Scientist: The surface this minibinder covers is mostly helical: a stretch near the target's N terminus where leucines and isoleucines lie among polar side chains, plus a neighbouring patch with a phenylalanine and a valine. The target is a DUF1878 family protein from Bacillaceae.

Its sequence is: MTNYDIGEKIKMLEYHQKLLLKMVKETNLKFDFLIVEKSLSQKETGDILALCEKLSIDMKKQKAEGFVHFHPLFHEFQAGLQPKLEAREVIEACVEQGLFLPLMLEMKKYC

The binder starts as: MSARERLLREFEYFEERLPEGGFRLRDMVETYEFVVEEDPRLGEVTLRNIERVVEEHPGLDPELRRELEEIAERLRRLIEEARRR

Modelled complex:
Amino acid sequence: MTNYDIGEKIKMLEYHQKLLLKMVKETNLKFDFLIVEKSLSQKETGDILALCEKLSIDMKKQKAEGFVHFHPLFHEFQAGLQPKLEAREVIEACVEQGLFLPLMLEMKKYC
Amino acid sequence: MSARERLLREFEYFEERLPEGGFRLRDMVETYEFVVEEDPRLGEVTLRNIERVVEEHPGLDPELRRELEEIAERLRRLIEEARRR
């Protein structure tokens, strides 16, 4: 146990407070709720968002090349998630919150 | 304008001005009163997260531990009250 670890947990609680304030003002923030529910830090959340952005770009390129099946992208998505997260719940939360819709609607087919 | 709407505007104002500063622990209690009123489930997940921090850091600075425990206790009471409604 270190002071650095305690400081990071306090920052996580402060980050969650920001997300909670958004949820008081806006509805359907299922991804933000999932972040709080699963105790994800801002850094861990950023890693998920970066992964989804990369996969969205990859999928767009593959579709332009004529691909119609995206199992490798789905496996990369699954492998990139924190162990405490399931692909289905992240996909559902993103769809509900309107995040990465083309990617998430495609990934939903493999759940 | 309701008290809820006024407070949300105040937090929005602070959010714009405090991206480097963040919220302080005492400001969290005011947030939780409105969060629990909106949805007790949001309060429950937050309470679990605070309790986890305290449990996982048994050597936590005594003053900080006391603050977190006070926040958790207040949150428990808010959740209890909201469930009766």
């Amino acid at each position: 146990m270190t002071n650095y670890d305690i400081g990071e947990k306090i920052k996580m609680l402060e980050y969650h407070q920001k997300l909670l304030l958004k949820m008081v003002k806006e509805t359907n923030l299922k991804f933000d709720f999932l972040i709080v529910e699963k105790s994800l830090s801002q850094k861990e959340t950023g890693d998920i968002l970066a992964l989804c952005e990369k996969l969205s770009i990859d999928m767009k390129k593959q579709k332009a090349e004529g691909f119609v099946h995206f199992h490798p992208l789905f496996h990369e998505f699954q492998a990139g998630l924190q162990p405490k997260l399931e692909a289905r719940e992240v996909i559902e939360a993103c769809v509900e919150q309107g995040l990465f819709l083309p990617l998430m609607l495609e990934m939903k087919k493999y759940c | 304008m309701s008290a809820r709407e006024r407070l949300l505007r105040e937090f929005e104002y602070f959010e714009e001005r405090l991206p480097e500063g963040g919220f302080r622990l005492r400001d969290m209690v005011e947030t939780y009163e409105f969060v629990v009123e909106e949805d007790p489930r949001l309060g429950e997940v937050t309470l679990r997260n605070i309790e986890r921090v305290v449990e996982e850091h048994p050597g936590l600075d005594p003053e900080l531990r006391r603050e977190l425990e006070e926040i958790a206790e207040r949150l428990r009471r808010l959740i209890e009250e909201a469930r009766r409604r």

Colleague: The structures and binding effects here are all predictions, so experiments might show something different. Each candidate is compared with the parent sequence, meaning the best binder so far.

Scientist: Take N49L with H57Y. Binder Asn49, in helix 3, hydrogen-bonds to target Ser39 and the Val36 backbone. Binder His57, in a loop, touches target Met1, Ile6 and Lys9 and hydrogen-bonds to Asp5. Is the pair expected to increase affinity?

Colleague: No; a decrease is expected, and no reliable binding arrangement emerges. Leucine cannot make asparagine's side-chain hydrogen bonds, which may matter, but either edit could be responsible.

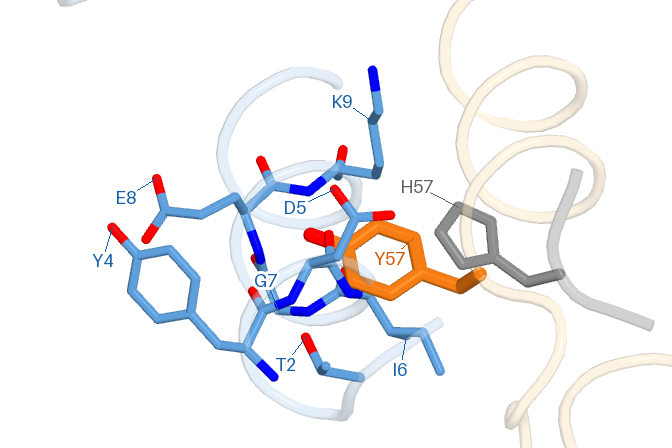
H57Y is overlaid on the parent's pose near target Asp5, Ile6 and Lys9, with the old side chain gray, the new one orange and target residues blue. Each close-up shows one of several predicted models, with close polar atoms joined by dashes; a bond that most other predictions lack is treated as absent in the text.

Scientist: Binder Met28, in helix 2, rests against target Leu13 and Gln17, and binder Thr46, in helix 3, against target Leu20. What is the expected outcome of M28F with T46L?

Colleague: Binding is likely impaired, and the binder's placement becomes uncertain. Both edits add bulk, so crowding at one or both sites is possible.

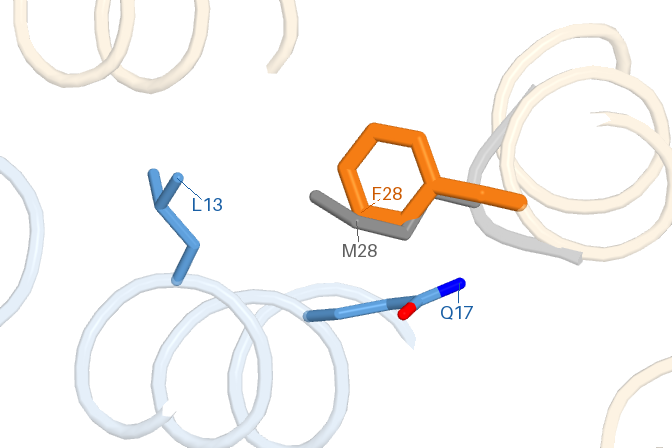
M28F is shown beside target Leu13 and Gln17.

Scientist: Binder Phe23, in a loop, lies against target Gln17 and Leu21. Is F23E with M28F a gain or a loss, in your view?

Colleague: Seemingly a loss, with no dependable pose predicted. A charge probably suits target Leu21 less than a nonpolar ring does, though M28F clouds the attribution.

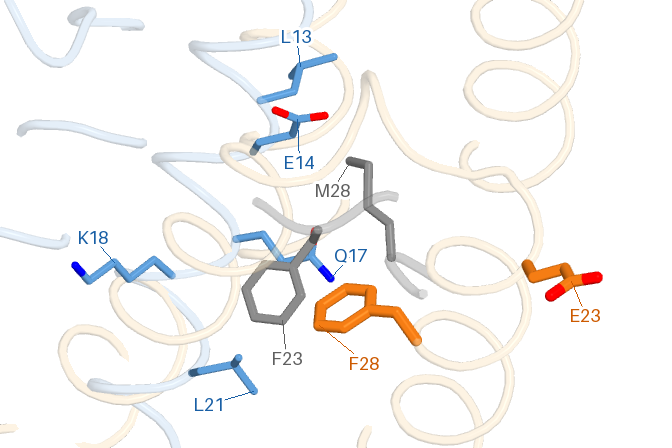
F23E and M28F are overlaid on the parent's pose near target Leu13, Gln17 and Leu21.

Scientist: Binder Asp39, in a loop, has no steady target contact, while binder Val53, in helix 3, touches target Lys9. Should D39N with V53I increase affinity?

Colleague: Yes, an increase is expected, and both edits enter the parent sequence. Binder Asn39 makes no steady contact either, but Ile53 reaches target Leu13 as well as Lys9. Binder Tyr32 picks up target Gln17, while binder Thr46 leaves target Leu20. Isoleucine's extra carbon plausibly extends the nonpolar contact, although neither edit is isolated.

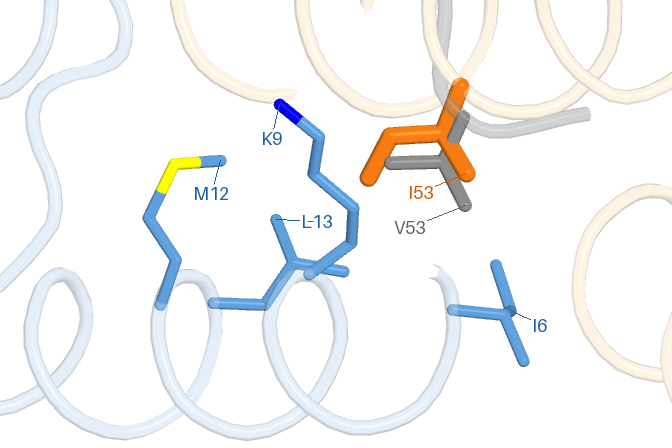
V53I is shown with target Ile6, Lys9, Met12 and Leu13.

Scientist: Binder Glu15, in helix 1, grazes target Lys18, and binder Asn49 has its two hydrogen bonds. How does E15W with N49Y compare with the parent sequence?

Colleague: Predicted binding is greatly impaired, and the pose is unresolved. Tyrosine may be too long to reproduce asparagine's bonds, or the bulky tryptophan may interfere.

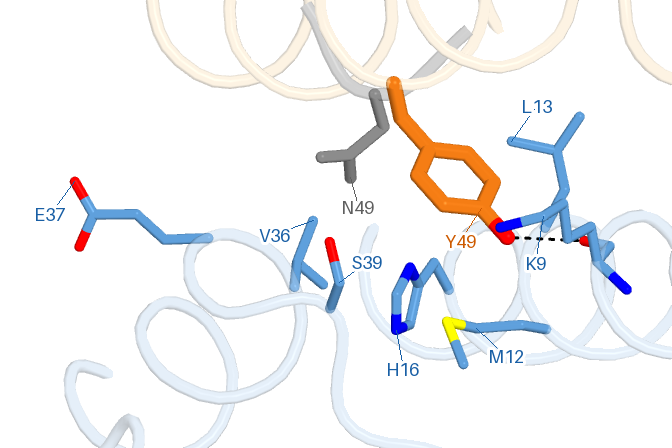
N49Y is shown near target His16, Val36 and Ser39.

Scientist: Binder Val45, in helix 3, sits against target Phe33, Val36 and Glu37. Would you call V45K a gain or a loss?

Colleague: A large predicted loss, with no clear docking position. Although target Glu37 offers an opposite charge, the patch is largely nonpolar and probably suits compact valine better than long, charged lysine.

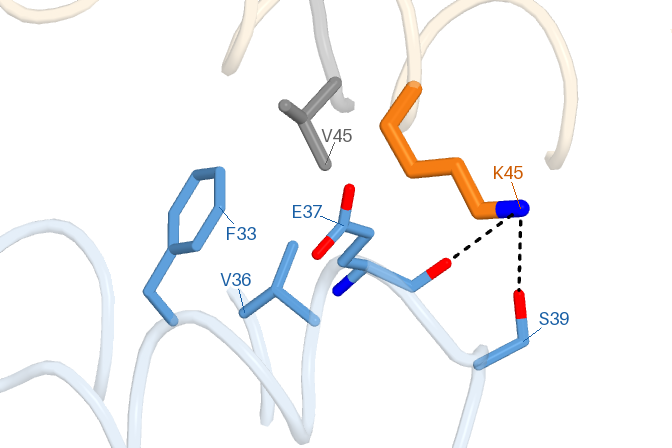
V45K is shown with target Phe33, Val36 and Glu37.

Scientist: Binder Glu10 and Phe14, in helix 1, have no steady target contacts. Is E10R with F14Y expected to raise affinity?

Colleague: Yes, a rise is expected, and both edits are carried forward. Neither new residue steadily touches the target, though binder Leu8 now meets target Lys25. The effect may be indirect; contacts at the edited sites don't explain it.

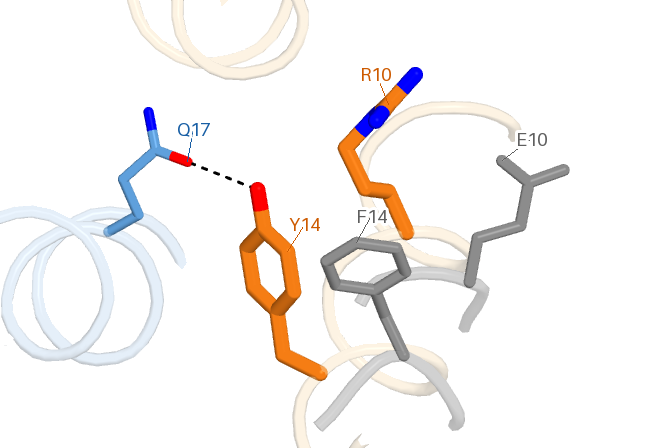
E10R and F14Y are shown with target Gln17.

Scientist: Binder Tyr32, in helix 2, touches target Gln17. Binder Leu42, in helix 3, nestles among target Leu20, Met23 and Phe33. What is expected of Y32D with L42I?

Colleague: Binding is likely much impaired, and no trustworthy pose appears. Aspartate replaces a ring with a charge, and isoleucine branches closer to the backbone than leucine. Either could spoil the fit.

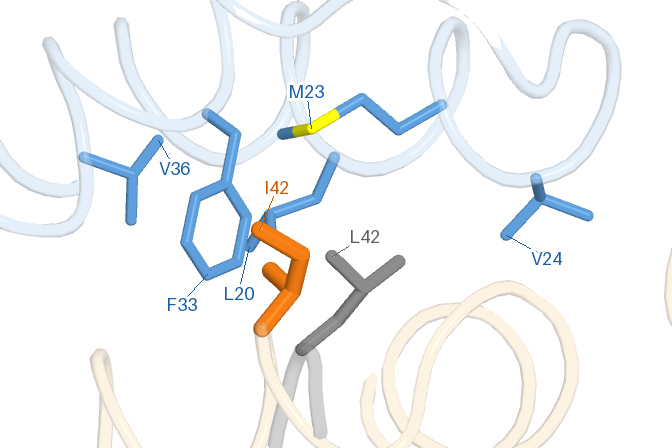
L42I is overlaid on the parent's pose near target Leu20, Met23 and Phe33.

Scientist: Binder Ile50, in helix 3, contacts target Leu13. Is I50F a gain or a loss?

Colleague: A loss, as modelled. The ring still contacts target Leu13, but binder Leu8 loses target Lys25. The added bulk finds no new partner and may nudge the helices.

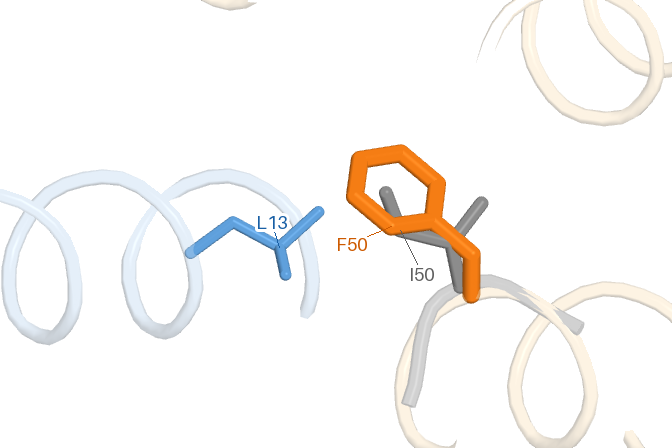
I50F is shown beside target Leu13.

Scientist: Binder Arg41, in helix 3, leans on target Phe33, while binder Gly59, in a loop, has no steady partner. Should R41T with G59V increase affinity?

Colleague: No; a decrease is expected. Threonine keeps target Phe33, valine finds no steady contact, and binder Leu8 again loses target Lys25. Perhaps the loop needs glycine's flexibility, or threonine suits the helix less.

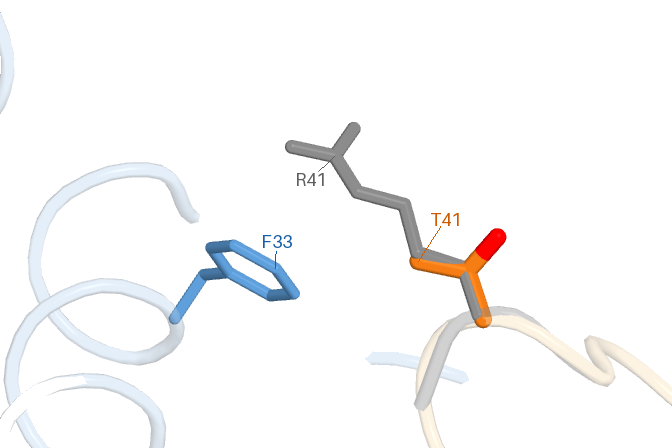
R41T is shown beside target Phe33.

Scientist: Binder Leu25, in helix 2, lacks a steady target contact, and binder Leu64, in helix 4, just brushes target Ile6. How does L25V with L64A fare?

Colleague: Binding is likely impaired. Neither new residue holds a contact, binder Leu8 loses target Lys25, and binder His57 loses target Ile6. Smaller side chains may loosen the binder's own packing.

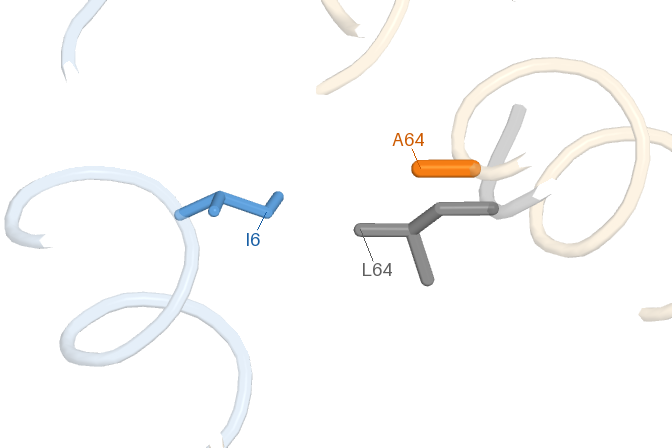
L64A is shown near target Ile6.

Scientist: Binder Val35, in helix 2, meets target Leu20 and Val24, and binder Ile53 meets target Lys9 and Leu13. Is V35L with I53F a gain or a loss?

Colleague: Seemingly a large loss, and the prediction cannot place the binder reliably. Both sites stay nonpolar, so size or shape is the likelier problem at one or both.

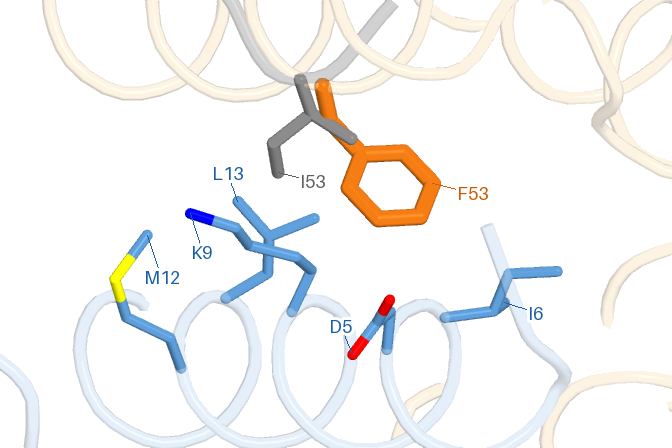
I53F is shown with target Lys9, Met12 and Leu13.

Scientist: Binder Met28 touches target Leu13 and Gln17, with a backbone hydrogen bond to the latter. Binder Asn49 still bonds to target Val36 and Ser39. Is M28Y with N49L expected to increase affinity?

Colleague: No; a large decrease is expected, without a settled pose. Losing asparagine's hydrogen bonds is a plausible cause, but this candidate alone cannot separate the edits.

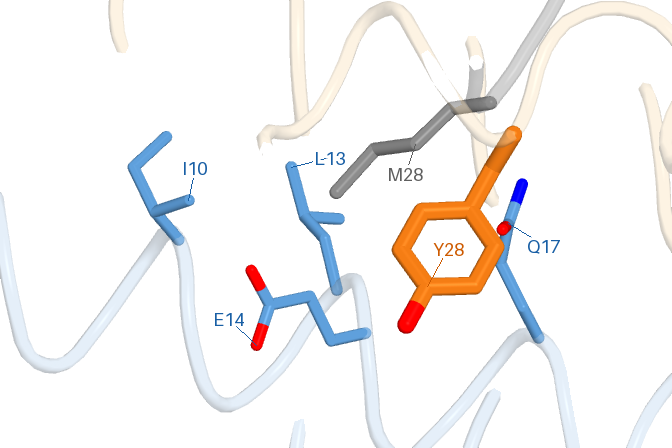
M28Y is overlaid on the parent's pose near target Leu13, Glu14 and Gln17.

Scientist: Binder Thr31, in helix 2, lies against target Gln17 and Leu21. Binder His57 touches target Met1 and Ile6 and hydrogen-bonds to Asp5. What is the outlook for T31Q with H57T?

Colleague: Binding is likely far weaker, and the arrangement is uncertain. Glutamine may be too long for its site, or threonine too short to reach target Asp5.

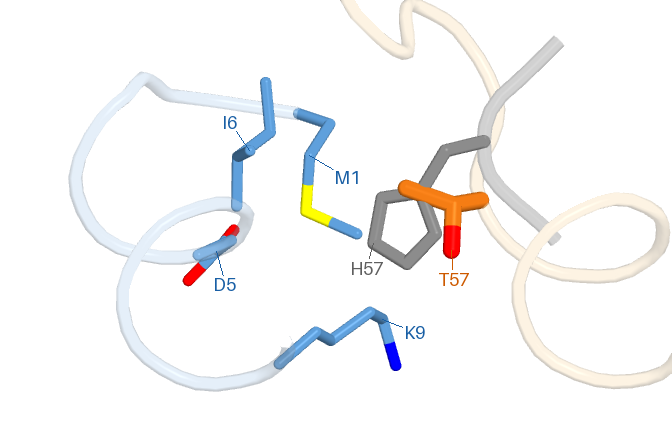
H57T is shown with target Met1, Asp5, Ile6 and Lys9.

Scientist: And M28Y alone, replacing that methionine against target Leu13 and Gln17: gain or loss?

Colleague: A predicted gain, so it joins the parent sequence. The pose shifts: binder Tyr28 keeps the backbone bond and packing with target Gln17 and trades target Leu13 for Leu21. Binder Arg4 and Leu8 gain target Val24, and binder Leu7 gains target Leu21. Meanwhile binder Thr31 and Tyr32 stop packing against target Gln17, and binder Phe34 leaves target Leu21. Closer engagement of helix 1 may outweigh those losses. This also points to N49L as the trouble when the two are paired.

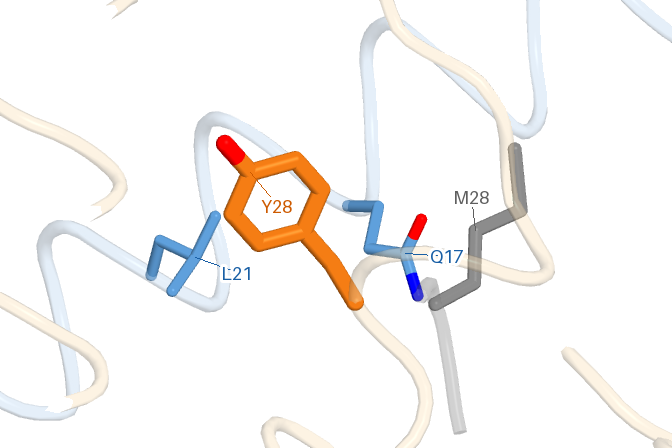
M28Y is shown near target Gln17 and Leu21, with the old binder overlaid on the new pose.

Scientist: Binder Leu42 now touches target Leu20, Met23, Phe33, Val36 and Glu37, and binder Asn49 bonds to target Ser39. Should L42R with N49Y raise affinity?

Colleague: No; a steep drop is expected. Arginine only skims target Asn28, Gln97 and Gly98, and the new tyrosine has no steady partner. Binder Tyr28 loses target Gln17, and binder Asn39 loses target Phe33. A charge in the nonpolar patch could displace the binder, though N49Y may contribute.

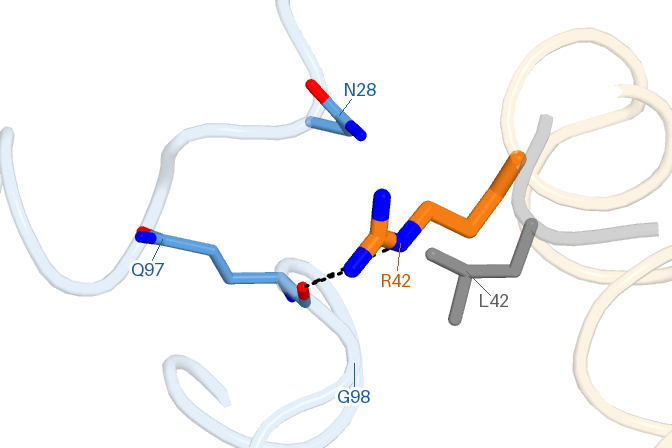
L42R is shown near target Asn28, Gln97 and Gly98, with the old binder overlaid on the new pose.

Scientist: Binder Arg4, in helix 1, touches target Val24 and hydrogen-bonds to its backbone. Binder Asn39 rests on target Phe33. What is expected of R4F with N39S?

Colleague: Binding is likely severely impaired, with no convincing pose. Phenylalanine cannot donate that hydrogen bond and serine offers less surface, so either might loosen the interface.

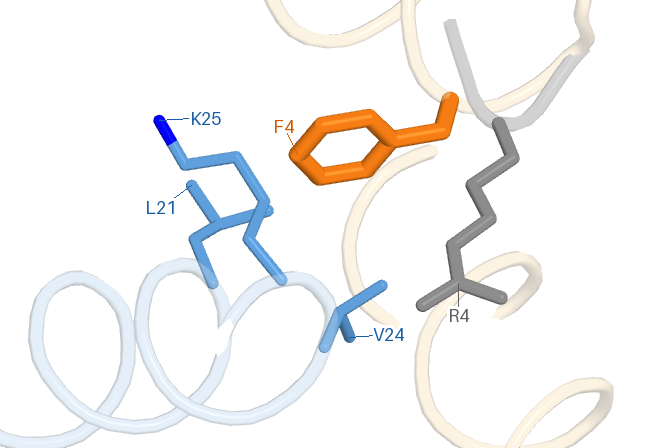
R4F is shown with target Leu21, Val24 and Lys25.

Scientist: Binder Val35 sits against target Leu20. Would you judge V35I a gain or a loss?

Colleague: A large computed loss. Isoleucine keeps target Leu20, but binder Thr31 loses it. Binder Tyr32 gains packing with target Gln17, and binder Ile50 and Ile53 with target Leu13. Those contacts don't explain so large a drop, though the site may be too tight for another carbon.

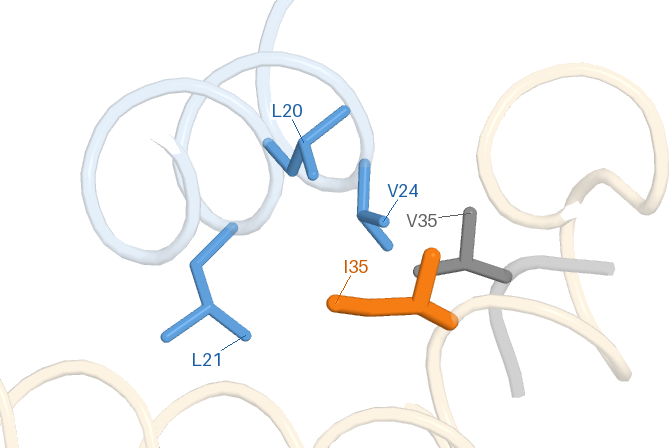
V35I is shown near target Leu20, Leu21 and Val24, with the old binder overlaid on the new pose.

Scientist: Binder Asn49 bonds to target Ser39, while binder Arg52, also in helix 3, has no steady contact. Is N49M with R52L expected to increase affinity?

Colleague: No; a large decrease is expected. Methionine meets target Met12 and Leu13 instead, and leucine finds no steady partner. Binder Leu7 moves from target Leu21 to Val24, binder Phe11 touches target Lys25, and binder Glu15 forms a salt bridge with that lysine. Binder Arg4 loses its packing with target Val24, and binder Tyr32 its hydrogen bond to target Gln17. The new contacts apparently cannot make up for those lost.

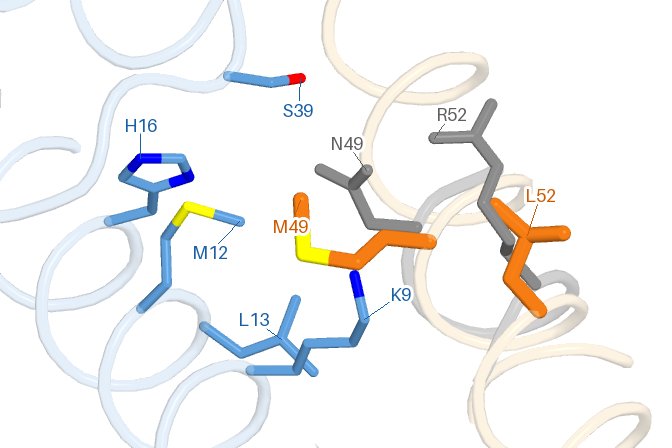
N49M and R52L are shown near target Met12, Leu13 and Ser39.

Scientist: Which design is best overall?

Colleague: The one carrying E10R, F14Y, M28Y, D39N and V53I. It is predicted to bind far better than the start, with a confidently modelled interface.

Its sequence is: MSARERLLRRFEYYEERLPEGGFRLRDYVETYEFVVEENPRLGEVTLRNIERIVEEHPGLDPELRRELEEIAERLRRLIEEARRR

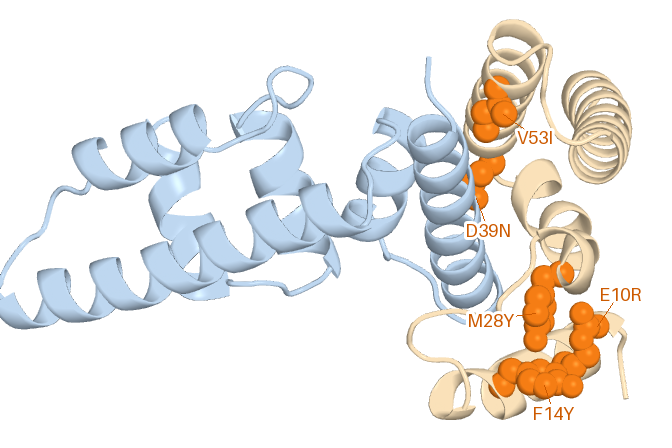
The final complex shows the target in pale blue and the binder in pale orange, with side chains that differ from the start as orange spheres.

Scientist: So what does this target want from a binder?

Colleague: The predictions favor closely fitted nonpolar side chains: binder Val35 and Leu42 over target Leu20, with that leucine also covering target Met23, Phe33 and Val36, and binder Val45 alongside. Around target Leu21 they favor the rings of binder Phe11, Phe23 and Tyr28, the last being the only improvement isolated. Binder Ile53 and His57 cover the target's N-terminal end.

They also favor keeping hydrogen bonds from binder Tyr28 and Tyr32 to target Gln17, binder Arg4 to the target Val24 backbone, and binder Asn49 to target Ser39. Every candidate replacing that asparagine fares worse, though always alongside another edit. They argue against positive charge at binder position 45 and probably 42, and against extra bulk at 35 and 50, where even a conservative nonpolar edit lowers predicted binding.